# Editing an antibody against an acylphosphatase

A histidine in a surface loop is a landmark of this site on the acylphosphatase from Niastella yeongjuensis. The binder is an antibody Fv. All structures here are models, and every effect on binding is computed rather than measured.

Target: MEQTISITVIGLVQGVYYRQSTKEKALELGISGIVKNLPNGNVHILATGTAHQLDELVHWCKQGPPHAKVNSVNVEPMEKQVFMSFVIQRS

Starting design: VH: QVQLQQSRAELARPGASVKMSCKASGYTFTDFAMQWVKQRPGQALEWIGYIYPGDGDTKNNQKFKDKATLTADKSSSTAYMQLSSLTSDDSAVYYCARNHNDIIYWGQGTTLTVSS VL: DIVLTQSPAILSVTPGDSVSLSCRASQSVDDEFHWYQQRSHESPRLLITYATILQSGIPSRFSGNGSGTDFTLNINSVETEDFGMYFCQQDRRGLWTFGGGTKLEIK

A model of the two together, with the target as the first chain:
Amino acid sequence: MEQTISITVIGLVQGVYYRQSTKEKALELGISGIVKNLPNGNVHILATGTAHQLDELVHWCKQGPPHAKVNSVNVEPMEKQVFMSFVIQRS
Amino acid sequence: QVQLQQSRAELARPGASVKMSCKASGYTFTDFAMQWVKQRPGQALEWIGYIYPGDGDTKNNQKFKDKATLTADKSSSTAYMQLSSLTSDDSAVYYCARNHNDIIYWGQGTTLTVSS
Amino acid sequence: DIVLTQSPAILSVTPGDSVSLSCRASQSVDDEFHWYQQRSHESPRLLITYATILQSGIPSRFSGNGSGTDFTLNINSVETEDFGMYFCQQDRRGLWTFGGGTKLEIK
Repeated sequence: MEQTISITVIGLVQGVYYRQSTKEKALELGISGIVKNLPNGNVHILATGTAHQLDELVHWCKQGPPHAKVNSVNVEPMEKQVFMSFVIQRS
Repeated sequence: QVQLQQSRAELARPGASVKMSCKASGYTFTDFAMQWVKQRPGQALEWIGYIYPGDGDTKNNQKFKDKATLTADKSSSTAYMQLSSLTSDDSAVYYCARNHNDIIYWGQGTTLTVSS
Repeated sequence: DIVLTQSPAILSVTPGDSVSLSCRASQSVDDEFHWYQQRSHESPRLLITYATILQSGIPSRFSGNGSGTDFTLNINSVETEDFGMYFCQQDRRGLWTFGGGTKLEIK
């Protein structure tokens, strides 16, 4: 059973290839969704997958890529959404 | 508006060192890596390396490992590149650049001429 | 290291011709790939980011396509101002490489 979550990543997370690394991790896990930079400096993710896949993604988000400094990861359940793949929403 | 303002043209002798600068404005300097690029007249662009000003971490193209030293001063929002043991092969235009939210910004370039 | 190979090295055309410039990466760069124009004695000018995104102020006769390893820059109906050098670039994980360039020249 697949579900959708909203993940907000707070910290030094833009300019460190966070979105690109998230896409790689999500595809590795079989997760679909979207990741984008927010104007406030945070990274936002909508992710659809199984509970296990999504738990793995959230765990990874707490560390992120090498130059990221993640302060917090906020997760909220969402109404299920279907995505064709995992994509970066570019500005 | 993001701007990268580079220091003036330099004239140097073989064996000397030069330090050039790239002053950033219009964004938070420490949030993004600063890239450095070399271009000799009529040649392709060559990546030198980057610095993350927030933590000072650097990565250099192996070709430039012993040639270029990258530093940053957070208080002045300025990145620096020092070139050592200059030879005529170092005569080139040097650019700073960065990818800021999927837009790539370039400085205007600093011309270095190394001649005896 | 990711190597970018541009072809052809020189492309001689008449204004009004439509042309395609090729760049091939030695391994996948996904869409982290950009095109530049450089006229004589000028700084590089960014044309296309992320393989397909036309930059502000760049004429619509320019377009890009491709992903992964094979990328193309298209110029529909070349104008006299388009002659010069064209470079491709990849920037995966901030580790940049550039292609050797294609010279677009008249005739």

Binder residues are marked VH or VL and numbered sequentially along each chain, not by an antibody scheme. Unmarked residues belong to the target. Each candidate is made from, and compared with, the best design so far, called the template.

## Candidate 1

What does VH Tyr50Thr do to binding?

Result: It is predicted to impair binding severely, so the template stays. The CDR-H2 tyrosine only grazes His67, yet with threonine the complex cannot be placed reliably. So faint a contact does not explain the loss.

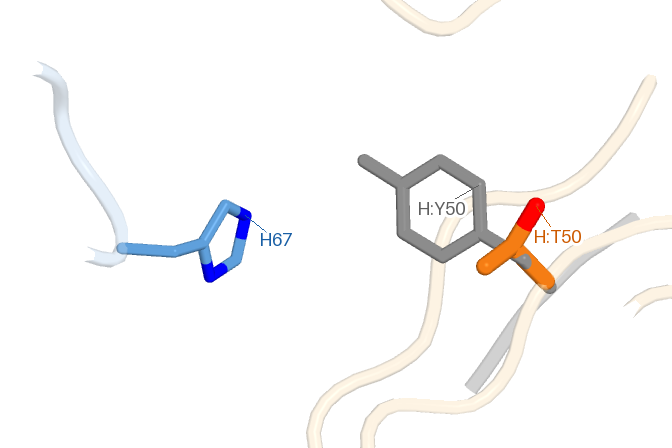
VH Tyr50Thr near His67, laid onto the template's pose, with the old side chain gray, the new one orange and target residues blue. Here and below, any dashes link polar atoms that lie close in one sampled model; the description keeps to bonds found in a majority of the models.

## Candidate 2

Does VH Phe32Gln weaken the interaction?

Result: Yes, the modelled interaction is far weaker, and the edit is dropped. In CDR-H1, the phenylalanine rests against Gly15, whose lack of a side chain allows a close approach to the backbone. Glutamine yields no dependable pose, perhaps because its long, flexible side chain fits poorly there.

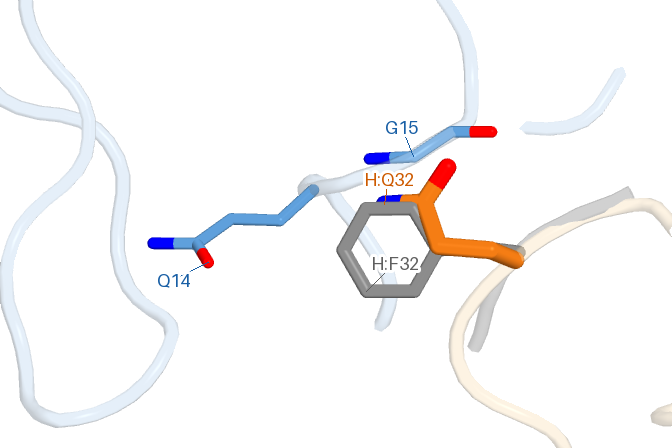
VH Phe32Gln near Gln14 and Gly15, laid onto the template's pose.

## Candidate 3

Can VL Arg92Tyr be regarded as beneficial for engaging the target?

Result: No, it is predicted to be highly detrimental and is discarded. This CDR-L3 arginine forms a salt bridge with Glu24 on a helix. Neutral tyrosine cannot replace that charge, which may be why the binder's placement becomes uncertain.

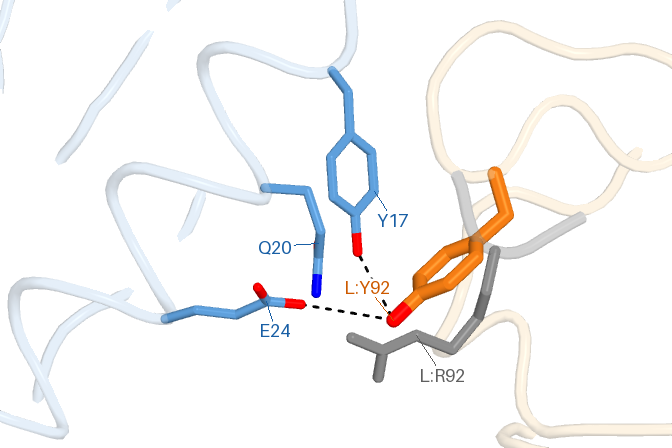
VL Arg92Tyr with Tyr17, Gln20 and Glu24.

## Candidate 4

Does VH Asp55Thr reduce affinity?

Result: Yes, predicted affinity falls sharply, and the template stands. The CDR-H2 aspartate merely brushes His67 and Lys69, while the threonine variant has no trustworthy pose. These contacts offer little explanation, though a side chain branched close to the backbone might strain the loop.

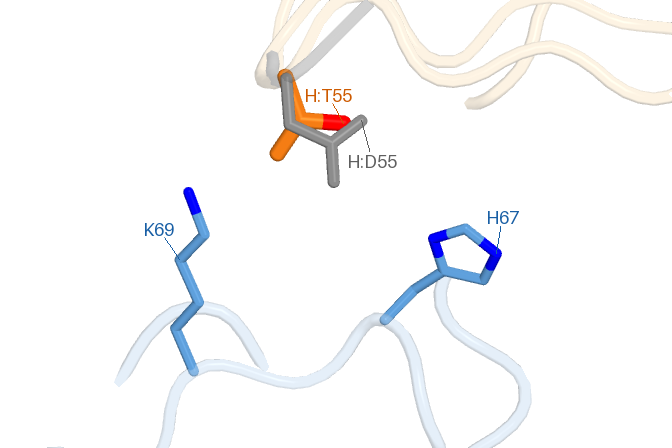
VH Asp55Thr near His67 and Lys69, laid onto the template's pose.

## Candidate 5

What effect does VH Tyr52His have on binding?

Result: It greatly impairs computed binding and is not kept. This CDR-H2 tyrosine hydrogen-bonds to the Gly15 backbone while lying against His67. Histidine may be too short to link the two target loops, and no convincing pose emerges.

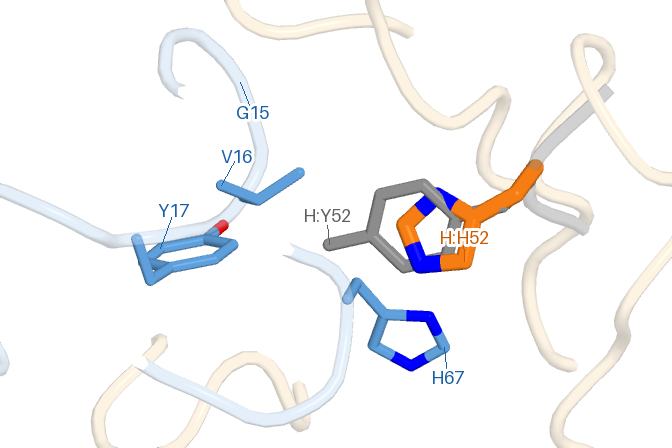
VH Tyr52His with Gly15, Val16, Tyr17 and His67, laid onto the template's pose.

## Candidate 6

Does VH Tyr52Arg weaken the interaction?

Result: Yes, the predicted weakening is large, so the tyrosine stays. Arginine has length and can donate hydrogen bonds, but it too leaves the pose unresolved. The position seems to need tyrosine's particular shape, a rigid ring beside His67 with a hydroxyl at its tip.

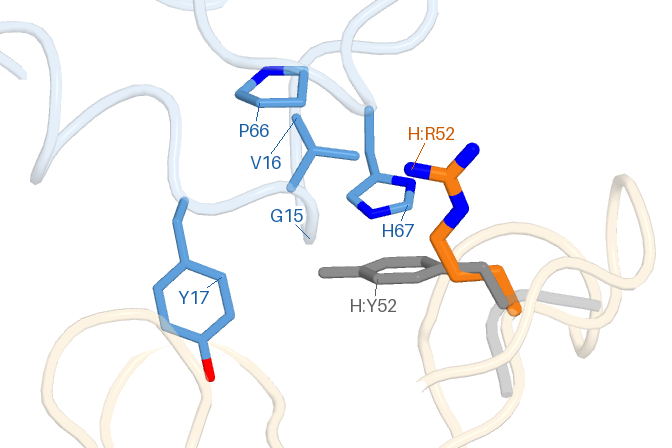
VH Tyr52Arg with Gly15, Tyr17, Pro66 and His67, laid onto the template's pose.

## Candidate 7

Is VH Tyr50Val beneficial for engagement?

Result: No, it is strongly detrimental in the model and is set aside. Like polar threonine, nonpolar valine gives no reliable complex. Since the tyrosine hardly meets His67, its bulk may matter mainly for supporting the neighboring binder loops.

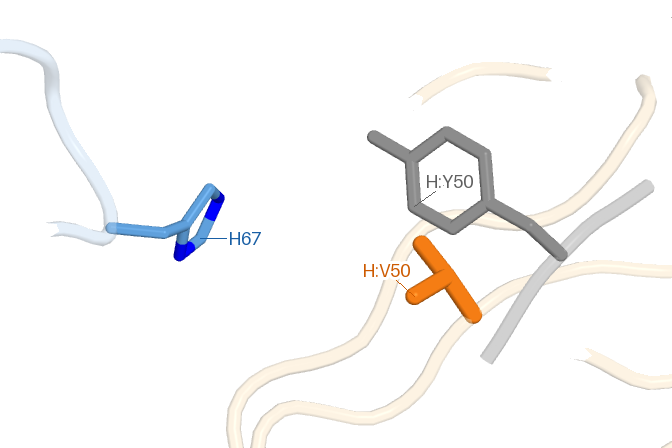
VH Tyr50Val with His67.

## Candidate 8

Does VH Phe32Asn reduce affinity?

Result: No, predicted affinity rises, and this becomes the template. Asparagine touches Gly15 more lightly than phenylalanine does. The gains appear elsewhere: VH Asp55 hydrogen-bonds to His67, and VL Arg93 packs against Tyr17. A compact amide may let the binder settle in a way that the ring and the longer glutamine do not.

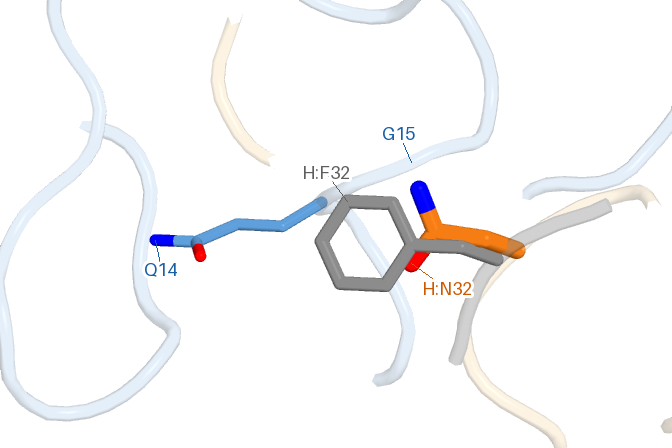
VH Phe32Asn with Gln14 and Gly15.

## Candidate 9

What does VH Asp57Ser do to binding?

Result: It is expected to impair binding heavily, so the template is unchanged. The CDR-H2 aspartate both packs against His67 and hydrogen-bonds to it. Shorter, uncharged serine is probably a poorer partner for the imidazole, and the model finds no secure placement.

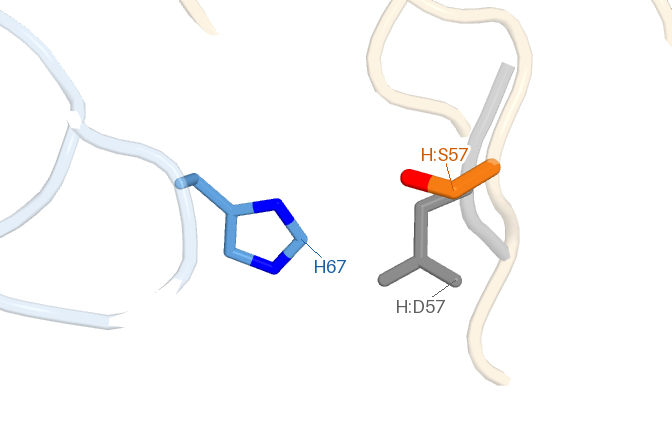
VH Asp57Ser near His67, laid onto the template's pose.

## Candidate 10

Does VL Arg93Gly weaken the interaction?

Result: Yes, the computed interaction weakens, and the edit is dropped. This CDR-L3 arginine lies against Tyr17 and Ser21 and forms a salt bridge with Glu24. Glycine retains only a glancing contact with Tyr17, so the loss of both packing and charge is the likely cause.

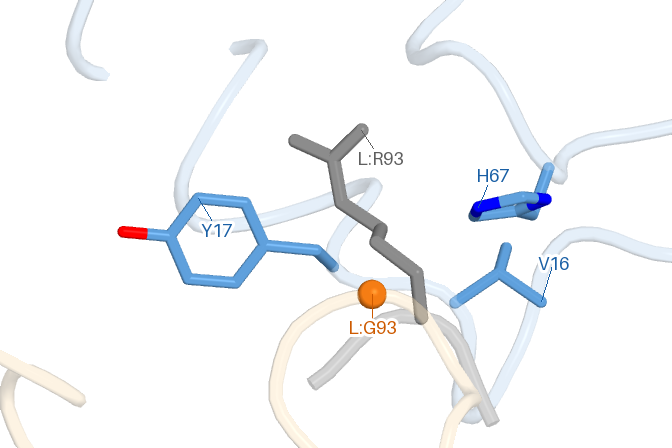
VL Arg93Gly with Val16, Tyr17 and His67, the old binder laid onto the new pose.

## Candidate 11

Is VH Ala33Tyr beneficial for engagement?

Result: Yes, it is predicted to be beneficial and joins the template. The CDR-H1 alanine scarcely reaches Gly15. Tyrosine packs against Val16, Tyr17 and His67 and hydrogen-bonds to His67, apparently filling spare room between the target loops.

Elsewhere, VH Asn32 gains a hydrogen bond to the Gly15 backbone, VH His100 packs against Gln14, and VL Glu32 forms a salt bridge with Arg90.

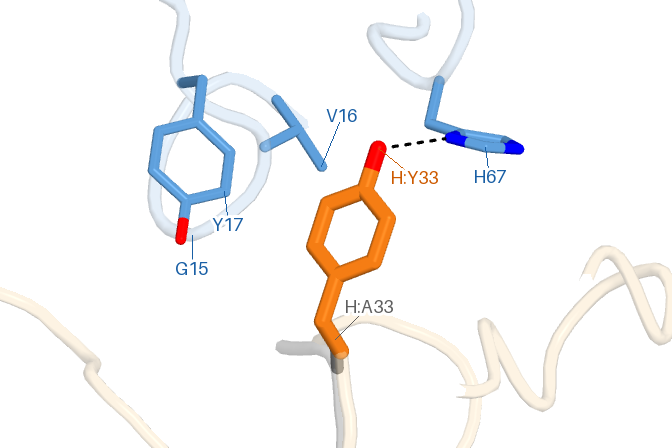
VH Ala33Tyr with Gly15, Val16, Tyr17 and His67.

## Candidate 12

Does VH Asn101Asp reduce affinity?

Result: No, modelled affinity increases, making this the new template. The CDR-H3 asparagine hydrogen-bonds to Asn37. Aspartate keeps that bond, adds a salt bridge with Arg19, and packs against Gly15 while hydrogen-bonding to its backbone. A carboxylate plausibly suits this spot because it can accept hydrogen bonds from both the arginine and a backbone amide.

The surroundings shift too. VH Tyr50 packs against His67, VH Asn99 hydrogen-bonds to Tyr17, and VH His100 bonds to the Gln14 backbone. In exchange, VH Asp102 loses its bridge to Arg19, VH Asn32 its bond to Gly15, and VH Asp55 its bond to His67.

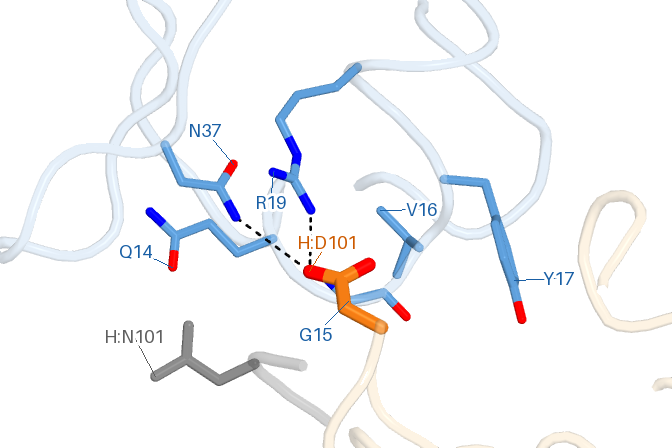
VH Asn101Asp with Gln14, Gly15, Arg19 and Asn37, the old binder laid onto the new pose.

## Candidate 13

What effect does VH Asp55Ser have on binding?

Result: Predicted binding is about the same, so the template stays. Serine skims His67 just as aspartate does, although VH Tyr50 stops packing there. The charge looks dispensable in this template. Threonine's poor showing could reflect its branching or the earlier background.

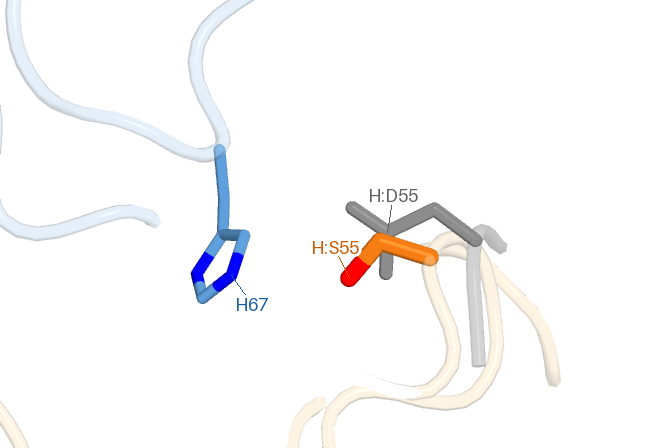
VH Asp55Ser with His67.

## Candidate 14

Does VH Asp55Glu weaken the interaction?

Result: No, the modelled interaction is essentially unaffected, and the template is retained. The longer glutamate packs against His67 and VL Arg93 gains packing on Ser21, but VH Tyr50 loses its packing on His67. These changes may cancel out.

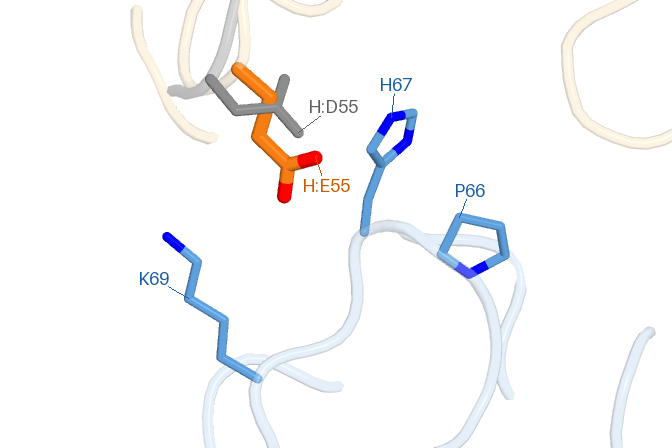
VH Asp55Glu with Pro66, His67 and Lys69.

## Candidate 15

Can VH Tyr33His be regarded as beneficial?

Result: No, the predicted harm is large, and the tyrosine stays. Histidine still packs against Tyr17 but loses both the packing and the hydrogen bond at His67, probably for lack of reach. Also lost are the contacts of VH Asp31 with Leu12, VH Tyr50 with His67, and VH Asn99 with Tyr17. VH Asp102 gains salt bridges to Arg19 and Arg90, which evidently do not compensate.

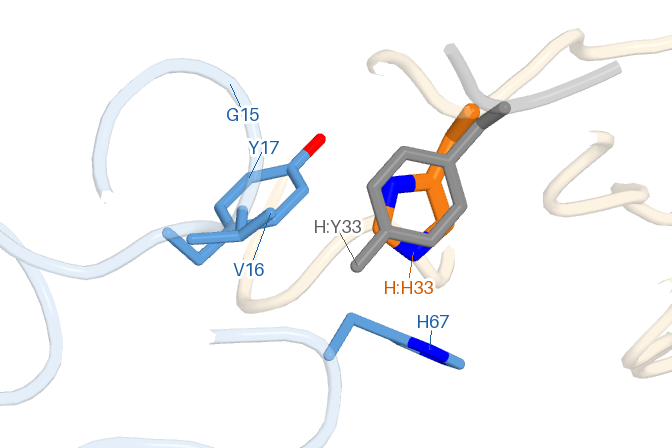
VH Tyr33His with Gly15, Val16, Tyr17 and His67.

## What this target wants

The best design is candidate 12, carrying VH Phe32Asn/Ala33Tyr/Asn101Asp. Its interface is modelled with confidence, and it is predicted to bind far better than the starting design.

Final design: VH: QVQLQQSRAELARPGASVKMSCKASGYTFTDNYMQWVKQRPGQALEWIGYIYPGDGDTKNNQKFKDKATLTADKSSSTAYMQLSSLTSDDSAVYYCARNHDDIIYWGQGTTLTVSS VL: DIVLTQSPAILSVTPGDSVSLSCRASQSVDDEFHWYQQRSHESPRLLITYATILQSGIPSRFSGNGSGTDFTLNINSVETEDFGMYFCQQDRRGLWTFGGGTKLEIK

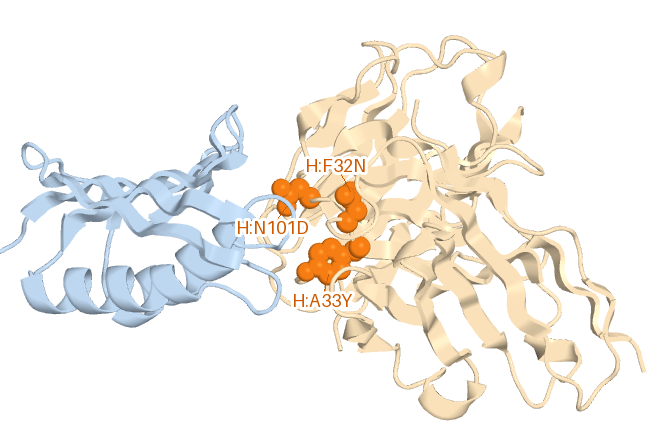
The final complex, with the target pale blue, the binder pale orange and side chains that differ from the start as orange spheres.

The predictions favor surrounding His67 with tyrosines at VH 33, 50 and 52 and an aspartate at VH 57, with VH Tyr33 also reaching Tyr17. Near Gly15 they favor asparagine at VH 32 and aspartate at VH 101, the latter linking the loop backbone with Arg19 and Asn37.

On the light chain, they favor arginine at VL 93 for Tyr17 and Glu24. Arginine also seems worth keeping at VL 92, although its salt bridge is absent from the final model. VL Asp30 pairs with Lys23, and VL Asp31 and VL Glu32 with Arg90, but no edit tests these acids.

The predictions argue against shrinking the tyrosines around His67, putting arginine at VH 52 or glutamine at VH 32, and removing the charges at VH 57, VL 92 or VL 93. VH 55 tolerates serine or glutamate in the final template, while threonine there calls for caution.